The target is a ferrous iron transporter FeoA-like domain-containing protein from unclassified Chloroflexota, possibly a single domain of it.

Target sequence: MQSLPVIPLADLKSGESATISALKAGRNINARLSTLGFTPGVMIYMTHNYGHGPIVVTVRDTRIALGRGEAQTILVTREKE

Starting nanobody, numbered sequentially along the chain: QVQLQESGGGLVQAGGSLRLSCAVSGSNFRILLNGWYRQAPGKQREFVASINYLGVIQYRDSVKGRFTISRDNAKNTVYLQMNSLKPEDTAVYYCNAILEPLPRGGRLYLYWGQGTQVTVSS

The predicted pose of the binder on its target:
Amino acid sequence: MQSLPVIPLADLKSGESATISALKAGRNINARLSTLGFTPGVMIYMTHNYGHGPIVVTVRDTRIALGRGEAQTILVTREKE
Amino acid sequence: QVQLQESGGGLVQAGGSLRLSCAVSGSNFRILLNGWYRQAPGKQREFVASINYLGVIQYRDSVKGRFTISRDNAKNTVYLQMNSLKPEDTAVYYCNAILEPLPRGGRLYLYWGQGTQVTVSS
Repeated sequence: MQSLPVIPLADLKSGESATISALKAGRNINARLSTLGFTPGVMIYMTHNYGHGPIVVTVRDTRIALGRGEAQTILVTREKE
Repeated sequence: QVQLQESGGGLVQAGGSLRLSCAVSGSNFRILLNGWYRQAPGKQREFVASINYLGVIQYRDSVKGRFTISRDNAKNTVYLQMNSLKPEDTAVYYCNAILEPLPRGGRLYLYWGQGTQVTVSS
């Protein structure tokens, strides 16, 4: 059985890409993130993550700033080629 | 020791229905999310539906109103009820799950099933 490590988006480093595997948020946060384009299966590119403060990602060709709290609820997997 | 096993695929005429099941076996974990994906020949695998541990459900827009995800926690089984099937729904359907080890958590892992073929004829 193959398995892949899953990390919160907040732990994705600048310059890395990953695919959204889950939102572990409740209904309200999940709905807001989904409206911004954060849905399972979508690829994310981390533009800006210094380990503190907001992050900036590219999702569906749009740059989006997120607080770290929201970024902790987005679970991602790195893609292997 | 964790295994995901899909069942319920097959051949169906357009407009018909199928119910897929995905059983998660093993012990010492909590399921954070169950999901369904599909992959047609020559295309990238795409998200279909998911349900997280809080019961929050997401669907791909093209299946909303036709597909329903549900879960039986006592059986560690997730279902995908597919109604009003169209030829473009033809694909191999994969279930996945994100598991958190118990009793104290640790690294999260994403597990995939082997897939079940769904073919919708016109």

Nothing here is measured in a lab: every structure is predicted, and every effect is judged from the modelled interface.

From what the model says, valine in place of Leu108, serine in place of Leu110 and phenylalanine in place of Tyr111 likely diminish binding greatly. Both CDR3 leucines make backbone hydrogen bonds, to target Val6 and Leu4 respectively, while their side chains meet target Val6, Leu75 and Thr77. The variant has no reliable pose. Shorter side chains may leave this pairing unsupported, though the mutations cannot be separated.

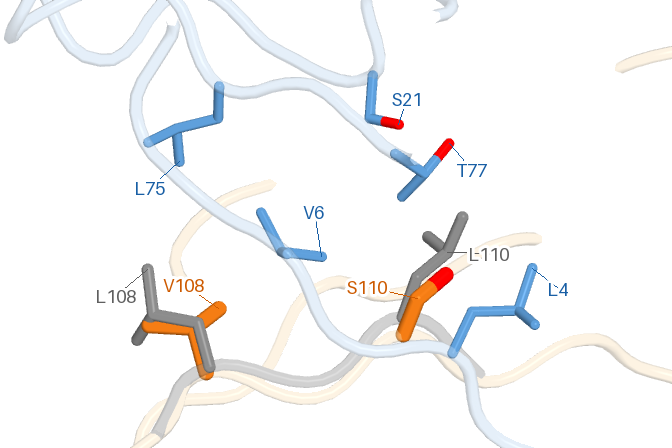
Valine 108 and serine 110 overlaid on the earlier pose near target Leu4, Val6 and Leu75, with old side chains gray, new ones orange and target residues blue. Each close-up shows one of several predicted models, with close polar atoms joined by dashes; the text follows the consensus of the predictions, so the two can differ.

With asparagine in place of Leu33 and methionine in place of Asn34, the nanobody is predicted to bind far more loosely. In CDR1, Leu33 rests against target Ala22, while Asn34 has no stable contact. The model cannot place the variant with confidence, perhaps because a polar amide suits alanine's methyl group poorly.

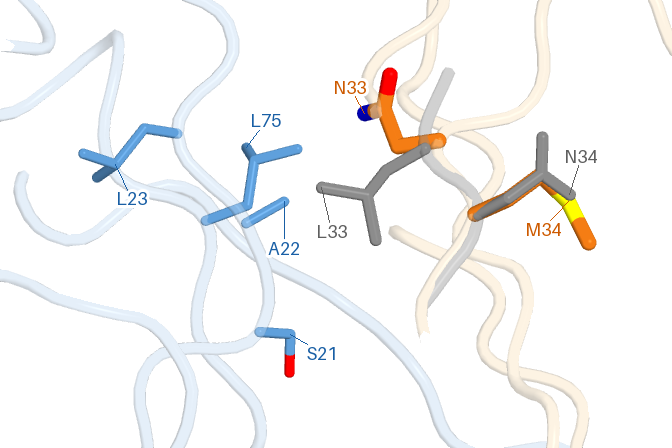
Asparagine 33 and methionine 34 overlaid on the earlier pose near target Ala22 and Leu23.

When introduced alone, phenylalanine in place of Leu110 severely impairs predicted binding. No dependable pose remains. Phenylalanine is still hydrophobic, so shape is the likelier problem: a rigid ring may not fit beside target Thr77 while the backbone pairs with target Leu4.

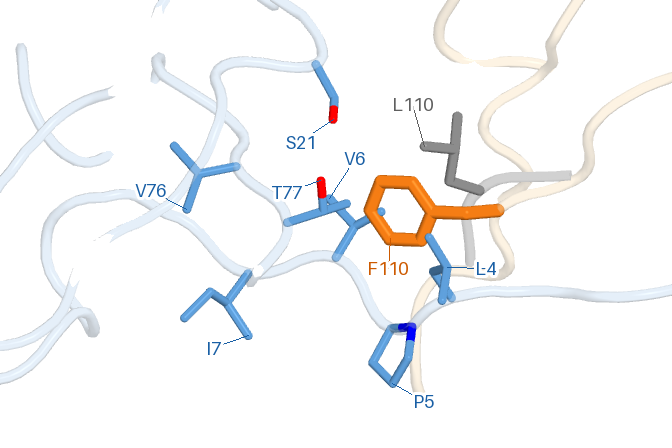
Phenylalanine 110 overlaid on the earlier pose near target Leu4, Val6 and Thr77.

For the variant with aspartate in place of Tyr53, asparagine in place of Gln58 and leucine in place of Tyr109, predicted binding is far weaker than for the current lead, still the starting design. Tyr53 lies against target Lys24, Gln58 hydrogen-bonds to target Asn30 and Ser34, and Tyr109 covers target Ser3 and Pro5. All three side chains shrink, and without a trustworthy pose the loss cannot be traced to one.

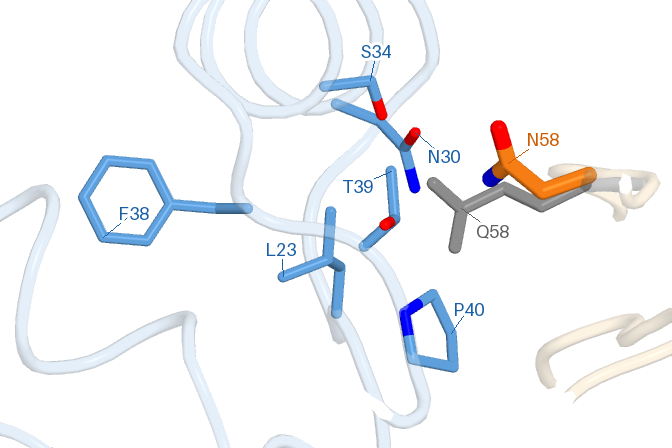
Asparagine 58 overlaid on the earlier pose near target Asn30, Ser34 and Pro40.

Methionine in place of Asn34, threonine in place of Val56 and methionine in place of Gln58 leave the nanobody a much weaker binder in the model. In CDR2, Thr56 gains a hydrogen bond to the backbone of target Ala25 and still touches target Asn30, but loses valine's packing on target Gly26 and Arg27. Met58 exchanges glutamine's hydrogen bonds for contact with target Leu23 and Thr39, keeping Pro40. Met34 makes no lasting contact. A new hydrogen bond evidently does not guarantee a better interface.

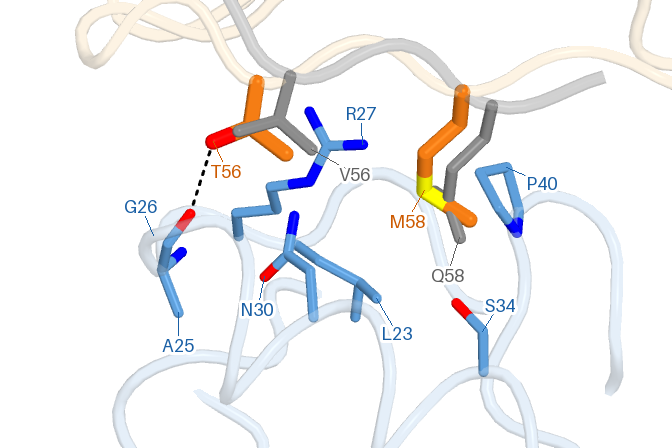
Methionine 58 and threonine 56 near target Leu23, Ala25, Asn30 and Pro40.

According to the model, tyrosine in place of Leu110 likely reduces binding sharply. As with phenylalanine, the pose becomes uncertain. These two single mutations suggest that the space by target Leu4 and Thr77 does not accommodate an aromatic ring, with or without a hydroxyl.

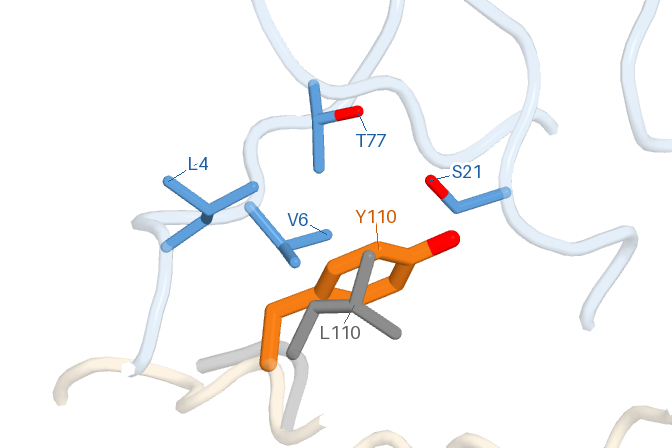
Tyrosine 110 overlaid on the earlier pose near target Leu4 and Thr77.

Given phenylalanine in place of Leu32, glycine in place of Ser50 and proline in place of Leu54, the nanobody is expected to bind much less tightly. The original residues only graze the target, at Leu75, Pro40 and Lys24 to Gly26 respectively, so lost contacts hardly explain why no convincing pose emerges. Glycine loosens a backbone and proline constrains it, which might distort CDR2.

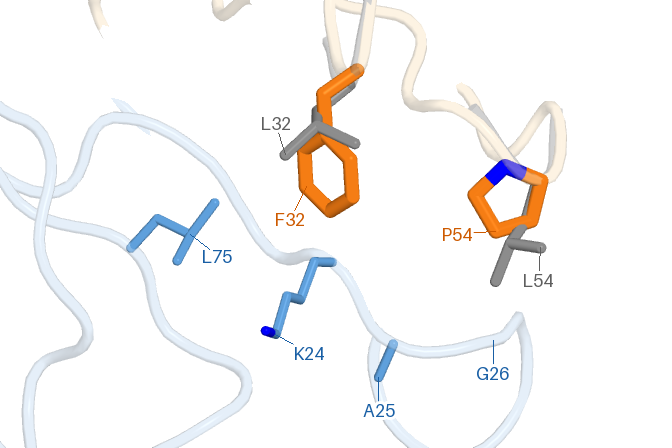
Proline 54 and phenylalanine 32 near target Lys24, Ala25, Gly26 and Leu75.

Introduced together, isoleucine in place of Leu32 and methionine in place of Gln58 improve predicted binding, and this variant becomes the current lead. Ile32 merely brushes target Lys24 and Leu75, and binder Tyr111 loses contact with target Met1. Met58 again gives up the hydrogen bonds to target Asn30 and Ser34 and settles against target Leu23, Thr39 and Pro40. A flexible, nonpolar chain plausibly suits this patch, although Ile32 may share the credit. Met58 is therefore unlikely to explain the earlier loss alongside Thr56 and Met34.

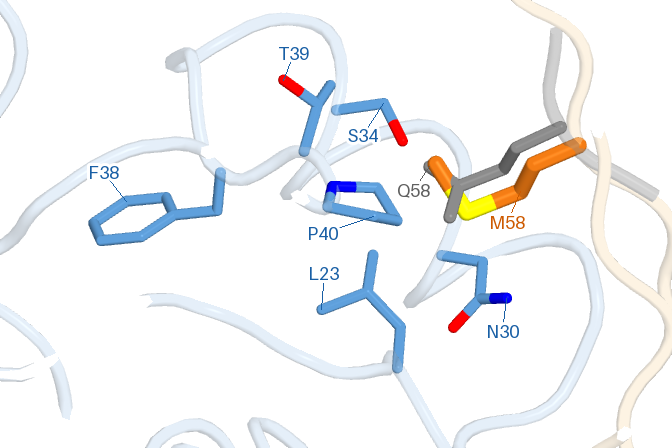
Methionine 58 near target Leu23, Asn30, Ser34, Thr39 and Pro40.

With methionine in place of Asn52 and leucine in place of Met58, binding strength seems far lower in the model than for the current lead. Asn52 hydrogen-bonds to the backbone of target Leu23 and Ala25, which methionine's side chain cannot reproduce. Branched leucine may also fit less well against target Thr39 and Pro40. The pose is too uncertain to tell which matters more.

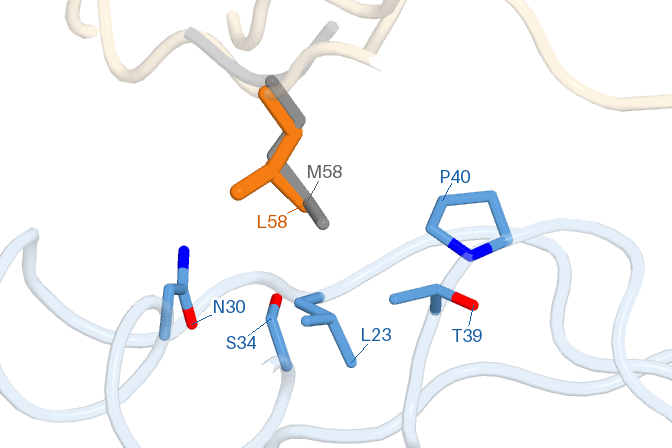
Leucine 58 near target Leu23, Thr39 and Pro40.

Tyrosine in place of Ile32 leaves the nanobody a far weaker predicted binder, with no well-defined pose. Isoleucine only skims target Lys24 and Leu75, so there is little contact to lose. The ring may instead crowd the interface or its own loop, which would also fit the earlier variant containing Phe32.

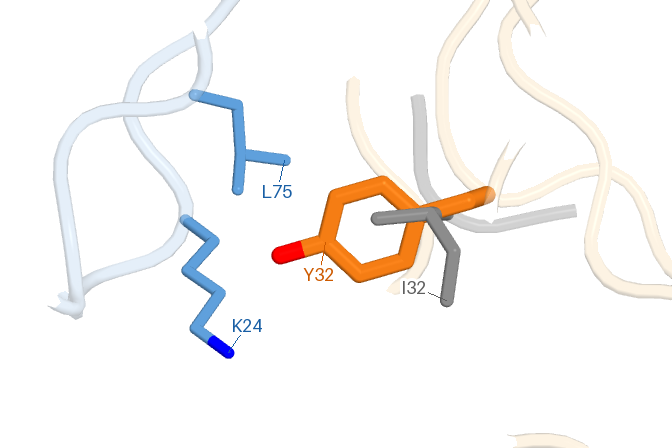
Tyrosine 32 near target Lys24 and Leu75.

Going by the model, phenylalanine in place of Tyr109 likely enhances binding, and it joins Ile32 and Met58 in the current lead. The ring still lies on target Ser3 and Pro5, while binder Ile98 loses its contact with target Val6. The contacts do not explain the gain, but the hydroxyl appears dispensable, and a plain ring is a natural partner for proline.

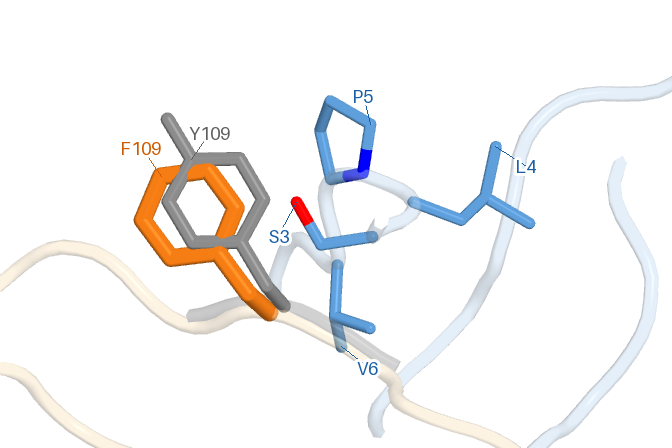
Phenylalanine 109 near target Ser3 and Pro5.

Carrying glycine in place of Arg30 and threonine in place of Ile57, the nanobody is predicted to hold the target far more loosely. Neither position makes a steady contact before or after. Elsewhere, binder Ile98 regains target Val6 and binder Arg107 meets target Pro5, while Met58 loses a contact it makes with target Asn30 in the current lead. These shifts hardly account for the drop; altered loop support is one possibility.

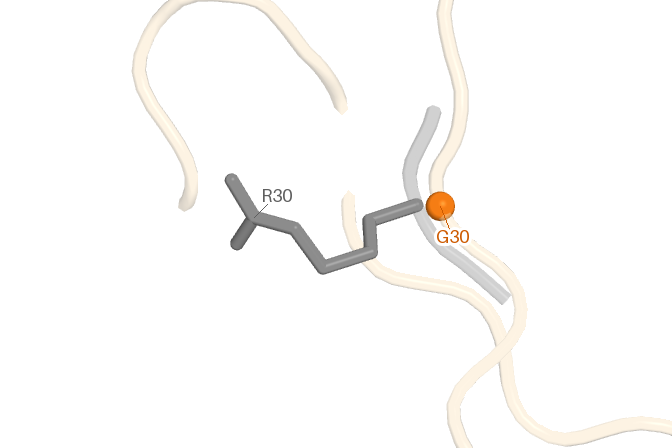
Glycine 30 of the binder, with no target residue close enough to draw.

When introduced into the current lead, glycine in place of Tyr53 and valine in place of Leu110 badly impair computed binding. No credible pose is found. Glycine removes the ring lying along target Lys24, and valine shortens a side chain that here packs against target Leu4. Either change could be responsible.

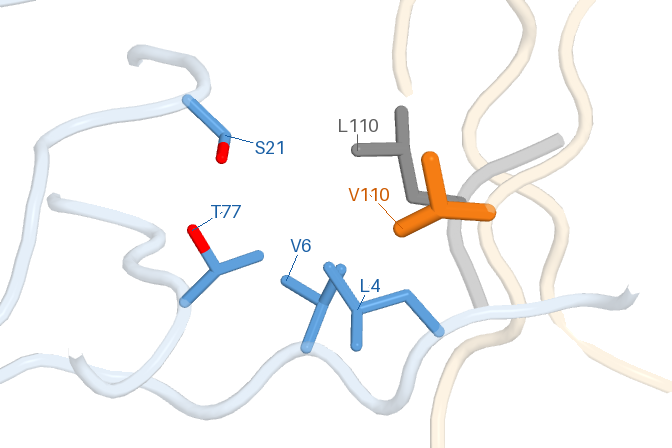
Valine 110 overlaid on the earlier pose near target Leu4, Val6 and Thr77.

For the variant with glycine in place of Asn28, alanine in place of Leu33 and methionine in place of Asn34, predicted binding is stronger than for the current lead, and all three mutations are kept. Positions 28 and 34 still have no steady target contact, and Ala33 only grazes target Ala22, where leucine packed. However, Ile98 regains target Val6 and Leu110 regains target Thr77, so a reshaped CDR1 may help seat CDR3. No single mutation can be credited. Since Met34 is tolerated here, Asn33 and Thr56 become the likelier causes of the earlier losses that included it.

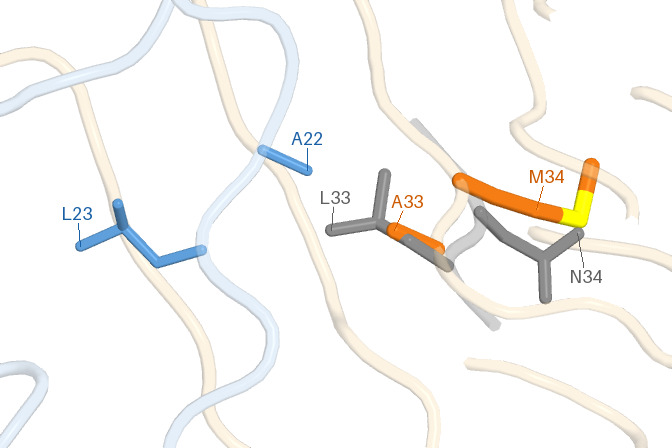
Alanine 33 and methionine 34 near target Ala22 and Leu23.

Leucine in place of Asn52, histidine in place of Leu108 and isoleucine in place of Leu110 leave the nanobody a much poorer binder in the model, without a reliable pose. Leu52 cannot make asparagine's hydrogen bonds, His108 brings a polar ring to hydrophobic target Val6 and Leu75, and Ile110 moves the branch point next to the backbone that pairs with target Leu4. Each is a plausible cost, but none is isolated.

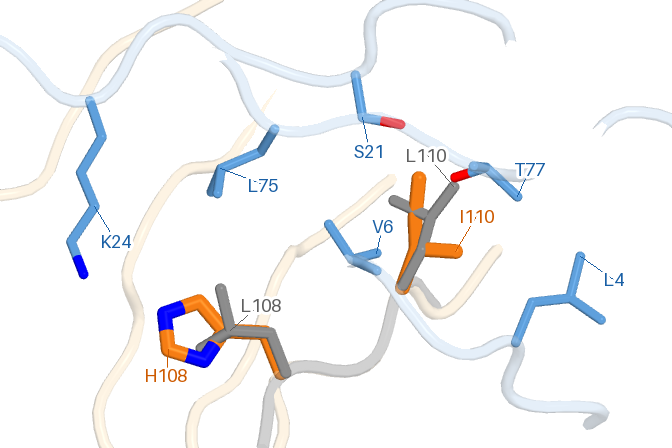
Isoleucine 110 and histidine 108 near target Leu4, Val6, Leu75 and Thr77.

From what the model says, aspartate in place of Tyr53, glycine in place of Leu54 and serine in place of Val56 likely diminish binding. Asp53 makes no steady contact, despite a charge opposite to that of target Lys24, and Gly54 loses leucine's light touch. Ser56 hydrogen-bonds to target Asn30 but gives up packing on target Gly26 and Arg27, and Met58 loses target Asn30. As with Thr56, a hydrogen bond seems poor compensation for nonpolar contact.

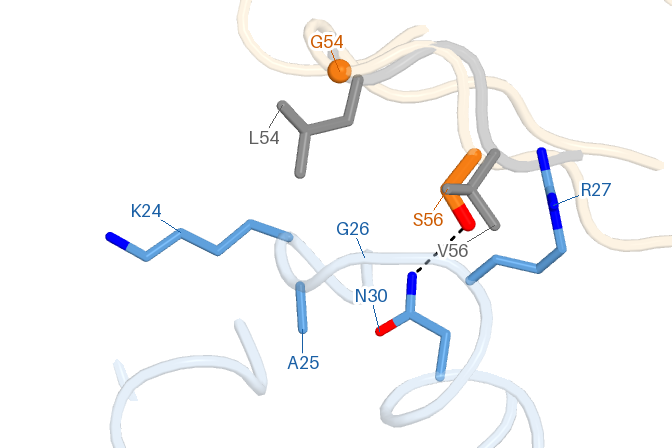
Serine 56 and glycine 54 near target Lys24, Gly26, Arg27 and Asn30.

The best design overall carries Gly28, Ile32, Ala33, Met34, Met58 and Phe109. It has a confidently modelled interface and is predicted to bind far better than the starting nanobody.

Final sequence: QVQLQESGGGLVQAGGSLRLSCAVSGSGFRIIAMGWYRQAPGKQREFVASINYLGVIMYRDSVKGRFTISRDNAKNTVYLQMNSLKPEDTAVYYCNAILEPLPRGGRLFLYWGQGTQVTVSS

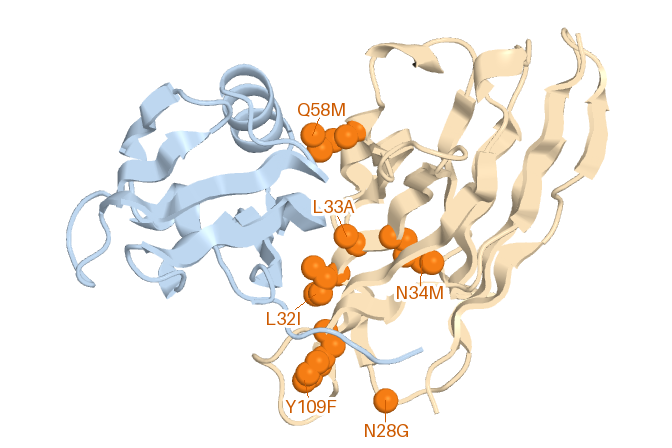
The whole final complex, with the target pale blue, the binder pale orange and side chains that differ from the start as orange spheres.

The predictions favor a CDR3 that pairs its backbone with target Leu4 and Val6. Leucines at 108 and 110 support this pairing, Ile98 covers target Val6, Ser21 and Leu75, and phenylalanine at 109 lies on target Pro5. In CDR2, they favor asparagine at 52 to bond with the target backbone, tyrosine at 53 against target Lys24, and valine at 56 against target Gly26, Arg27 and Asn30. Methionine suits position 58, meeting target Leu23, Thr39 and Pro40, with framework Phe47 also on Pro40. In CDR1, isoleucine at 32 and alanine at 33 are compatible with the best predicted binding despite little direct contact.

The clearest things to avoid are aromatic rings at 110 and tyrosine at 32, each tested alone. On the less direct evidence of combined mutations, the predictions also disfavor other replacements of either CDR3 leucine, nonpolar residues at 52, small residues at 53, polar ones at 33 or 56, and changing Arg30 and Ile57 together, even though neither steadily touches the target.